A minibinder against a transcriptional regulator, edit by edit

The surface that this binder covers on its target, a transcriptional regulator, is a stretch of largely hydrophobic beta strands, bordered by a loop that presents a phenylalanine, a leucine and an arginine. The binder is a helical minibinder of 86 residues. Nothing here rests on a measurement: structures and outcomes alike are computed.

The target sequence is: MKLIVAVVQDKDVPKLMEEIVKAGFSATKLASTGGFLREGNSTFLIGVEEDQVERVLDVIKKTCRSREQLVTPVTPVGPGESYVPYPIGVIVGGATVFILNVDRFIKI

The starting binder is: SNPLTKTEKDQIIDAVIIAVILGPPIGRQVFRGAINLAKDDAELLQEMKRTLQALLADAKKKGDKERYKFTQELLKMVNAQMAANQ

Binder helix 1 touches both the strands and the loop, with its Q11 hydrogen bonding to target N41 and T96 and to the backbone of V7, G94 and T96. Helix 2 lies over target F98 and L100, and helix 3 meets target F36 and R38. Each round edits the best design so far, which I call the template.

In round 1, variant T7→A is predicted to preserve affinity. Binder T7, in helix 1, rests against target Q9, whereas alanine only grazes it, and binder Q11 also loses its hydrogen bond to target N41. Neither contact seems to count for much here, but with nothing gained, the template keeps threonine.

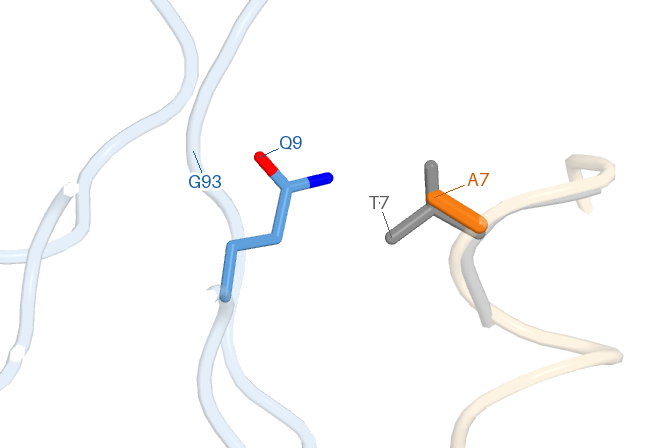
Binder edit T7→A near target Q9 and G93, with the old side chain in gray, the new one in orange and target residues in blue. The close-ups each come from a single predicted structure, whose polar contacts are dashed; some don't hold up in repeat predictions, and the text doesn't count them.

The A15→E variant of round 2, set against the template, is predicted to be a far weaker binder. Binder A15, in helix 1, sits against target F98. The variant cannot be placed on the target with confidence, so there are no new contacts to read. Most likely a long, charged side chain finds neither room nor water beside that ring. Alanine stays.

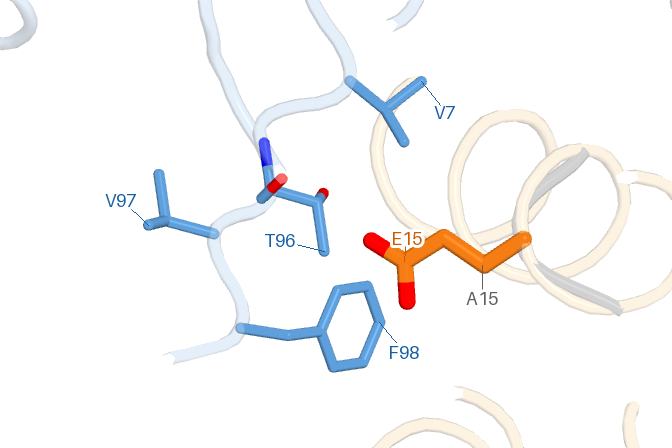
Binder edit A15→E, with the variant laid onto the earlier design's pose, beside target V7, T96, V97 and F98.

Round 3 tries I18→M, and the computed consequence for complex formation is essentially none. From helix 1, the isoleucine touches target L30, L37 and T43. Methionine keeps L30 and T43 but lets go of L37, while binder I21 comes away from target T33. The patch apparently tolerates another nonpolar residue of similar size, and the template is unchanged.

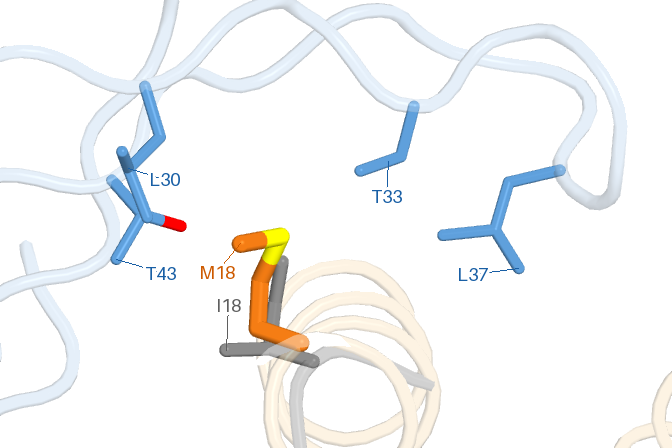
Binder edit I18→M among target L30, T33, L37 and T43.

In round 4, variant D14→N is predicted to enhance affinity greatly. At this helix 1 position, both residues lie against target L37 and R38 and hydrogen bond to the R38 backbone, so the contacts do not explain the difference. A neutral amide may be cheaper to bury than a carboxylate in this particular design, though that is only an inference. The variant becomes the template.

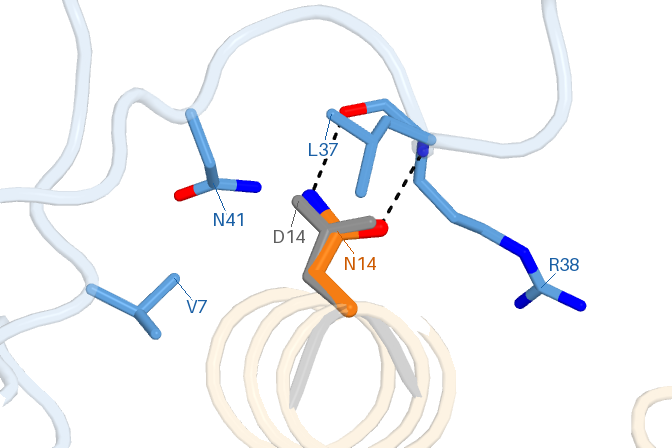
Binder edit D14→N, with the old binder laid onto the new pose, beside target V7, L37, R38 and N41.

Round 5 pairs I17→V with I21→E, and this variant is modelled as a stronger binder than the template. Both helix 1 positions keep their partners, valine against target F36 and L37 and glutamate against target T33. Elsewhere, binder A54 gains contact with target F36, and binder T7 loses a hydrogen bond to target Q9. The loop may settle a little differently against the binder, but neither edit can be credited alone. Both are carried forward.

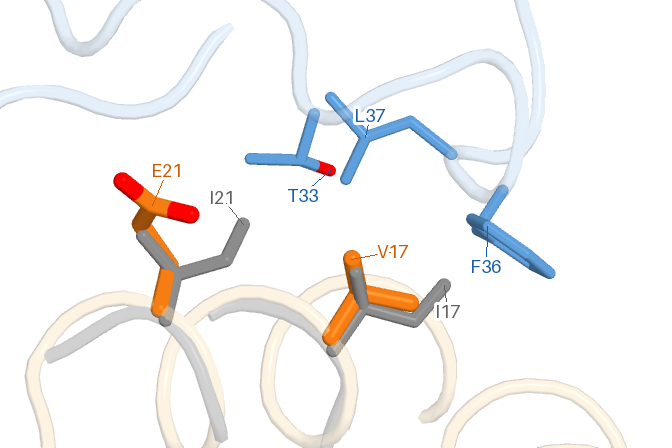
Binder edits I17→V and I21→E beside target T33, F36 and L37.

For E47→K, in round 6, the predicted consequence for complex formation is a loss. Binder E47 reaches from helix 3 to form a salt bridge with target R38. Lysine removes that pairing and puts a positive charge close to the arginine, so attraction probably gives way to repulsion. The template keeps glutamate.

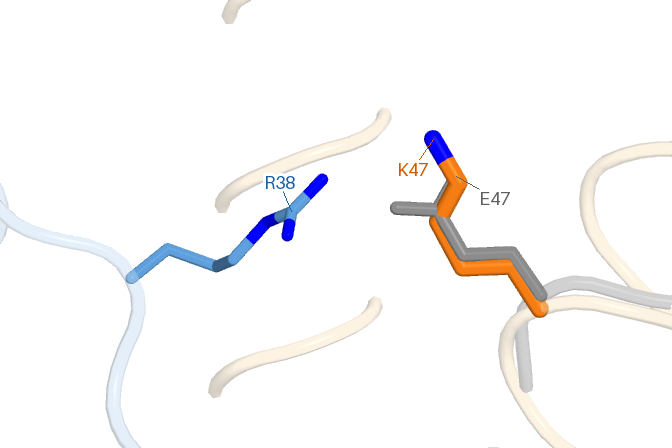
Binder edit E47→K beside target R38.

In round 7, variant R32→V is expected to leave affinity about where it is. The arginine, in binder helix 2, leans on target P87, while the shorter valine makes no lasting contact with the target. That touch on the proline therefore looks dispensable. The edit is not carried forward.

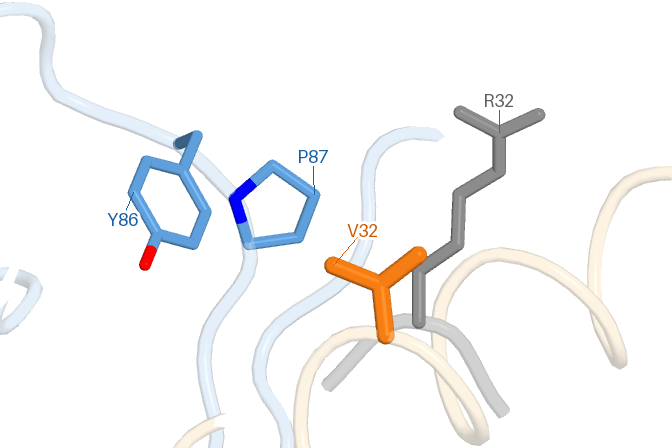
Binder edit R32→V near target Y86 and P87.

The round 8 variant, with N2→T and D10→L, is a weaker binder than the template in the prediction. Binder N2, in a loop, only brushes target Q69, and threonine has no steady partner. In helix 1, leucine still lies against target R38 but cannot make the salt bridge that D10 does. The missing charge pair is the likelier cause, although the edits are not tested separately. Neither is kept.

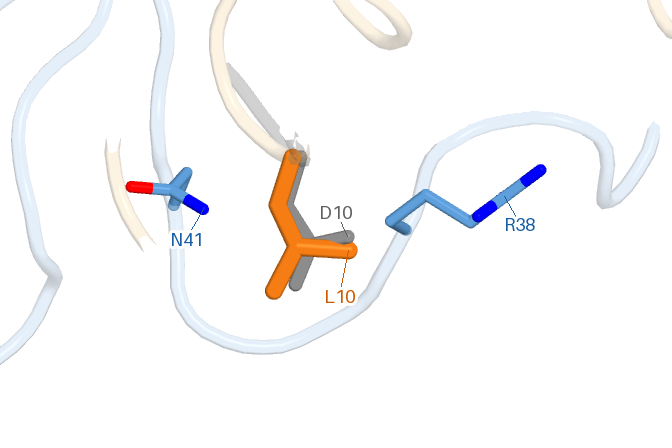
Binder edit D10→L beside target R38 and N41.

Round 9 combines A15→G with L37→H, and the computed result for complex formation is a large loss. Glycine gives up the contact of binder A15 with target F98, and it is also a poor helix former. In helix 2, binder L37 touches target G89 and F98, whereas the more polar histidine retains only F98. Both edits plausibly weaken the nonpolar cover over that ring, in shares that cannot be separated, and both are dropped.

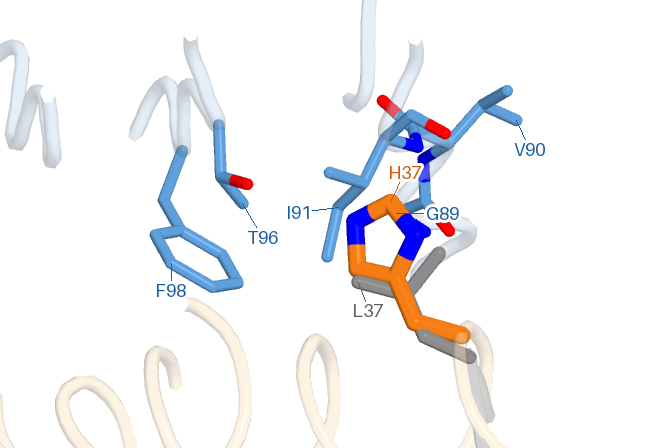
Binder edit L37→H among target G89, V90, I91, T96 and F98.

In round 10, the variant with N14→D and M82→I is predicted to preserve affinity. Binder position 82, in helix 4, has no steady target contact with either residue. Aspartate at 14 keeps the contacts with target L37 and R38, including the backbone hydrogen bond. After round 4 one would expect this reversal to be costly, and the contacts do not say why it is not. The round 5 edits may have changed the context, or I82 may compensate indirectly. The template retains N14 and M82.

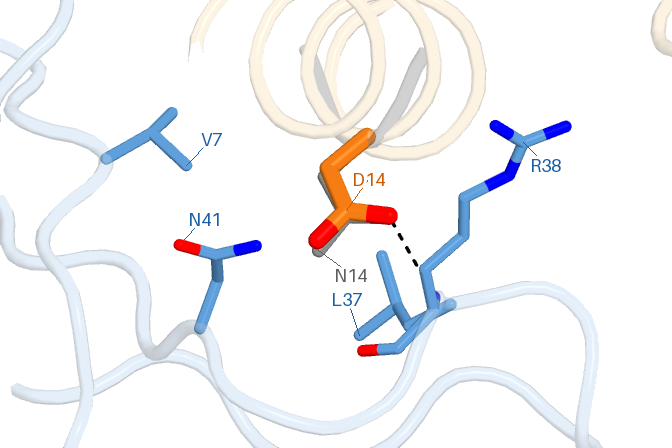
Binder edit N14→D beside target V7, L37, R38 and N41.

Set against the template, the L37→K variant of round 11 is predicted to bind more weakly. Lysine still reaches target F98 and trades G89 for T96, while binder E8 loses its contact with target I91. Its aliphatic stem can partly stand in for leucine, but the charged tip is presumably ill suited to this mostly nonpolar surface. Leucine stays.

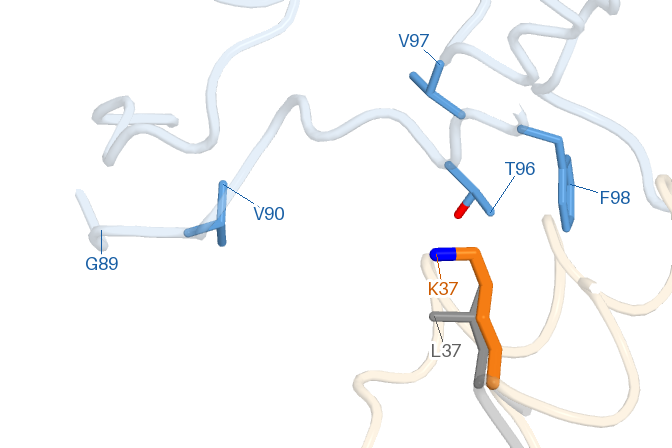
Binder edit L37→K among target G89, V90, T96, V97 and F98.

Round 12 tries V30→L, and the modelled consequence for complex formation is a gain. From helix 2, valine touches target F98 and L100. Leucine, longer by a carbon, keeps F98 and reaches target V5 in place of L100. It probably fills the hydrophobic space above the strands more snugly. This variant becomes the template.

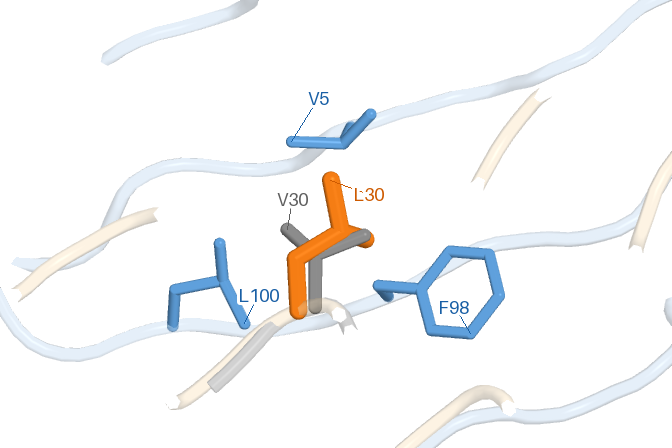
Binder edit V30→L beside target V5, F98 and L100.

In round 13, variant L30→F is predicted to lower affinity sharply. Phenylalanine keeps the leucine's contacts with target V5 and F98 and adds L100, so the contacts alone do not account for the drop. My reading is that the rigid ring is too bulky for a space that valine underfills and leucine fits. The template keeps leucine.

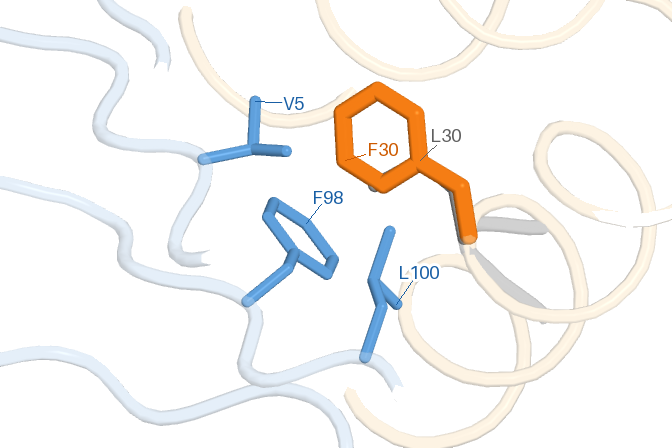
Binder edit L30→F beside target V5, F98 and L100.

The D58→F variant of round 14 is computed to bind about as well as the template. Aspartate and phenylalanine both lie against target F36 from helix 3. An aromatic neighbour might seem the natural choice for that ring, yet it brings no evident advantage, perhaps because the position stays partly exposed. Aspartate remains.

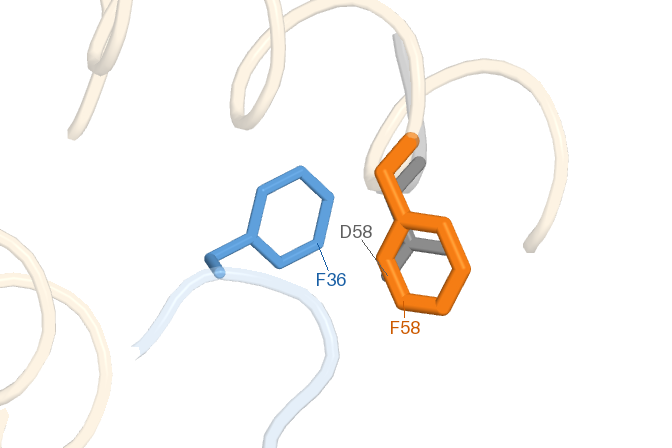
Binder edit D58→F beside target F36.

For A34→S, in round 15, the prediction for complex formation is no real difference. Binder A34, in helix 2, sits on target F98, and serine only skims the ring. A small polar residue is apparently acceptable here even with the looser contact. The template keeps alanine.

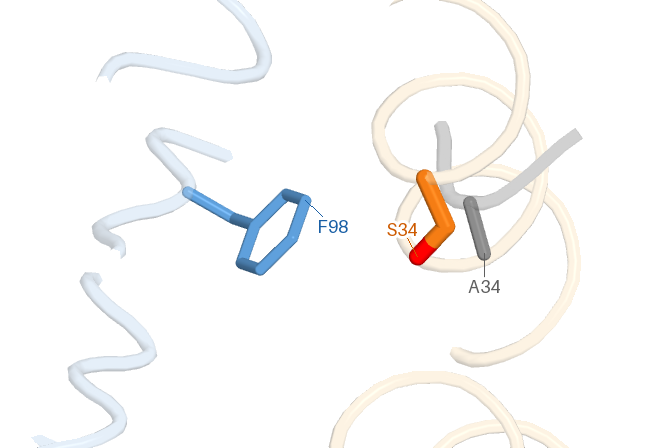
Binder edit A34→S beside target F98.

In round 16, the variant with A34→L and L55→V is predicted to lower affinity. Position 34 still meets target F98, and position 55, in helix 3, still meets target F36, but their surroundings shift. Binder A15 loses target F98, binder I18 loses target L37, and binder L30 moves from target V5 to L100, while binder E21 gains a hydrogen bond to target T33. The larger leucine may wedge the helices off the strands, or the shorter valine may support the loop less well. Neither edit is kept.

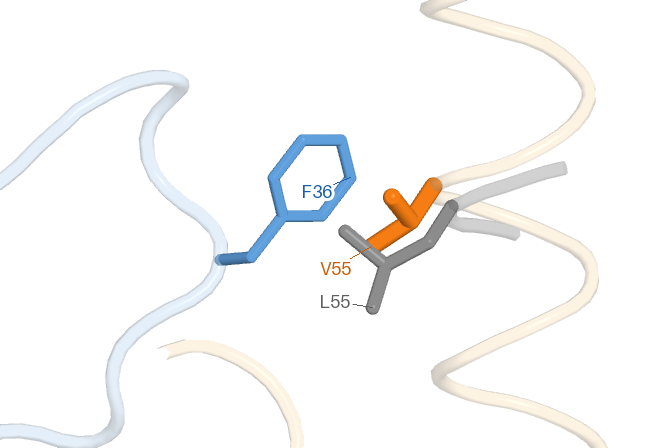
Binder edit L55→V beside target F36.

Round 17 pairs E8→L with I26→L, and this variant is modelled as roughly equivalent to the template in binding. Leucine at 8, in helix 1, touches target I91 just as glutamate does. In helix 2, position 26 exchanges target V102 for L100, which binder L30 now also touches. These look like trades between comparable contacts, and the template stays as it is.

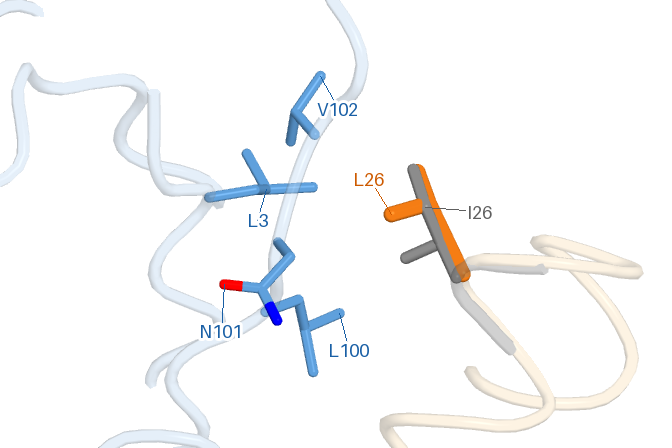
Binder edit I26→L near target L3, L100, N101 and V102.

The best design of the series is the round 12 variant, which carries D14→N, I17→V, I21→E and V30→L. It is predicted to bind far better than the start, and its interface is modelled with confidence.

Its sequence is: SNPLTKTEKDQIINAVVIAVELGPPIGRQLFRGAINLAKDDAELLQEMKRTLQALLADAKKKGDKERYKFTQELLKMVNAQMAANQ

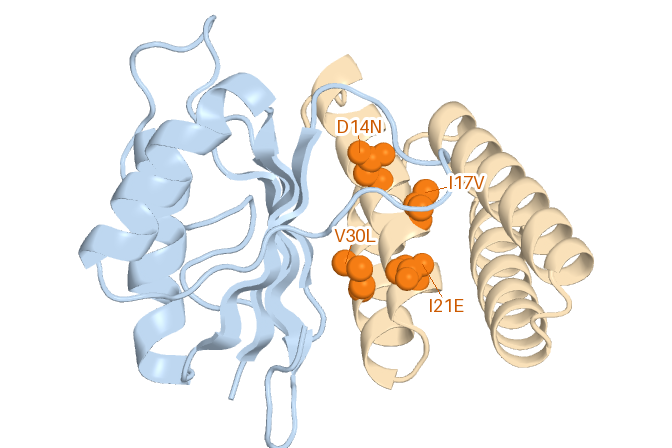
The whole final complex, with the target in pale blue, the binder in pale orange and the side chains that differ from the start as orange spheres.

Over the target's strands, the predictions favor a closely fitted nonpolar cover for F98 and V5. That means alanine at binder position 15, leucine at 30 and 37, and a small residue, alanine or serine, at 34. Binder Q11 supplies hydrogen bonds to the neighbouring target backbone, although no round tests a replacement.

At the target's loop, the predictions favor acidic partners for R38, clearly at binder position 47 and probably at 10. Position 14 hydrogen bonds to the backbone of that arginine, and asparagine is the safer choice there, though its advantage appears in only one of the two settings tried. Nonpolar residues at binder 17, 18 and 55 cover target F36 and L37, and V17 with E21 is favored as a pair. Binder positions 7, 8, 26, 32 and 58 tolerate the substitutions tried without evident benefit.

The things to avoid, on these predictions, are glutamate at binder 15, lysine at 37, a positive charge at 47 and an aromatic ring at 30. The pairings of G15 with H37 and of L34 with V55 are also disfavored. Around target F98, a side chain of suitable size and polarity appears to matter more than how many neighbours it touches.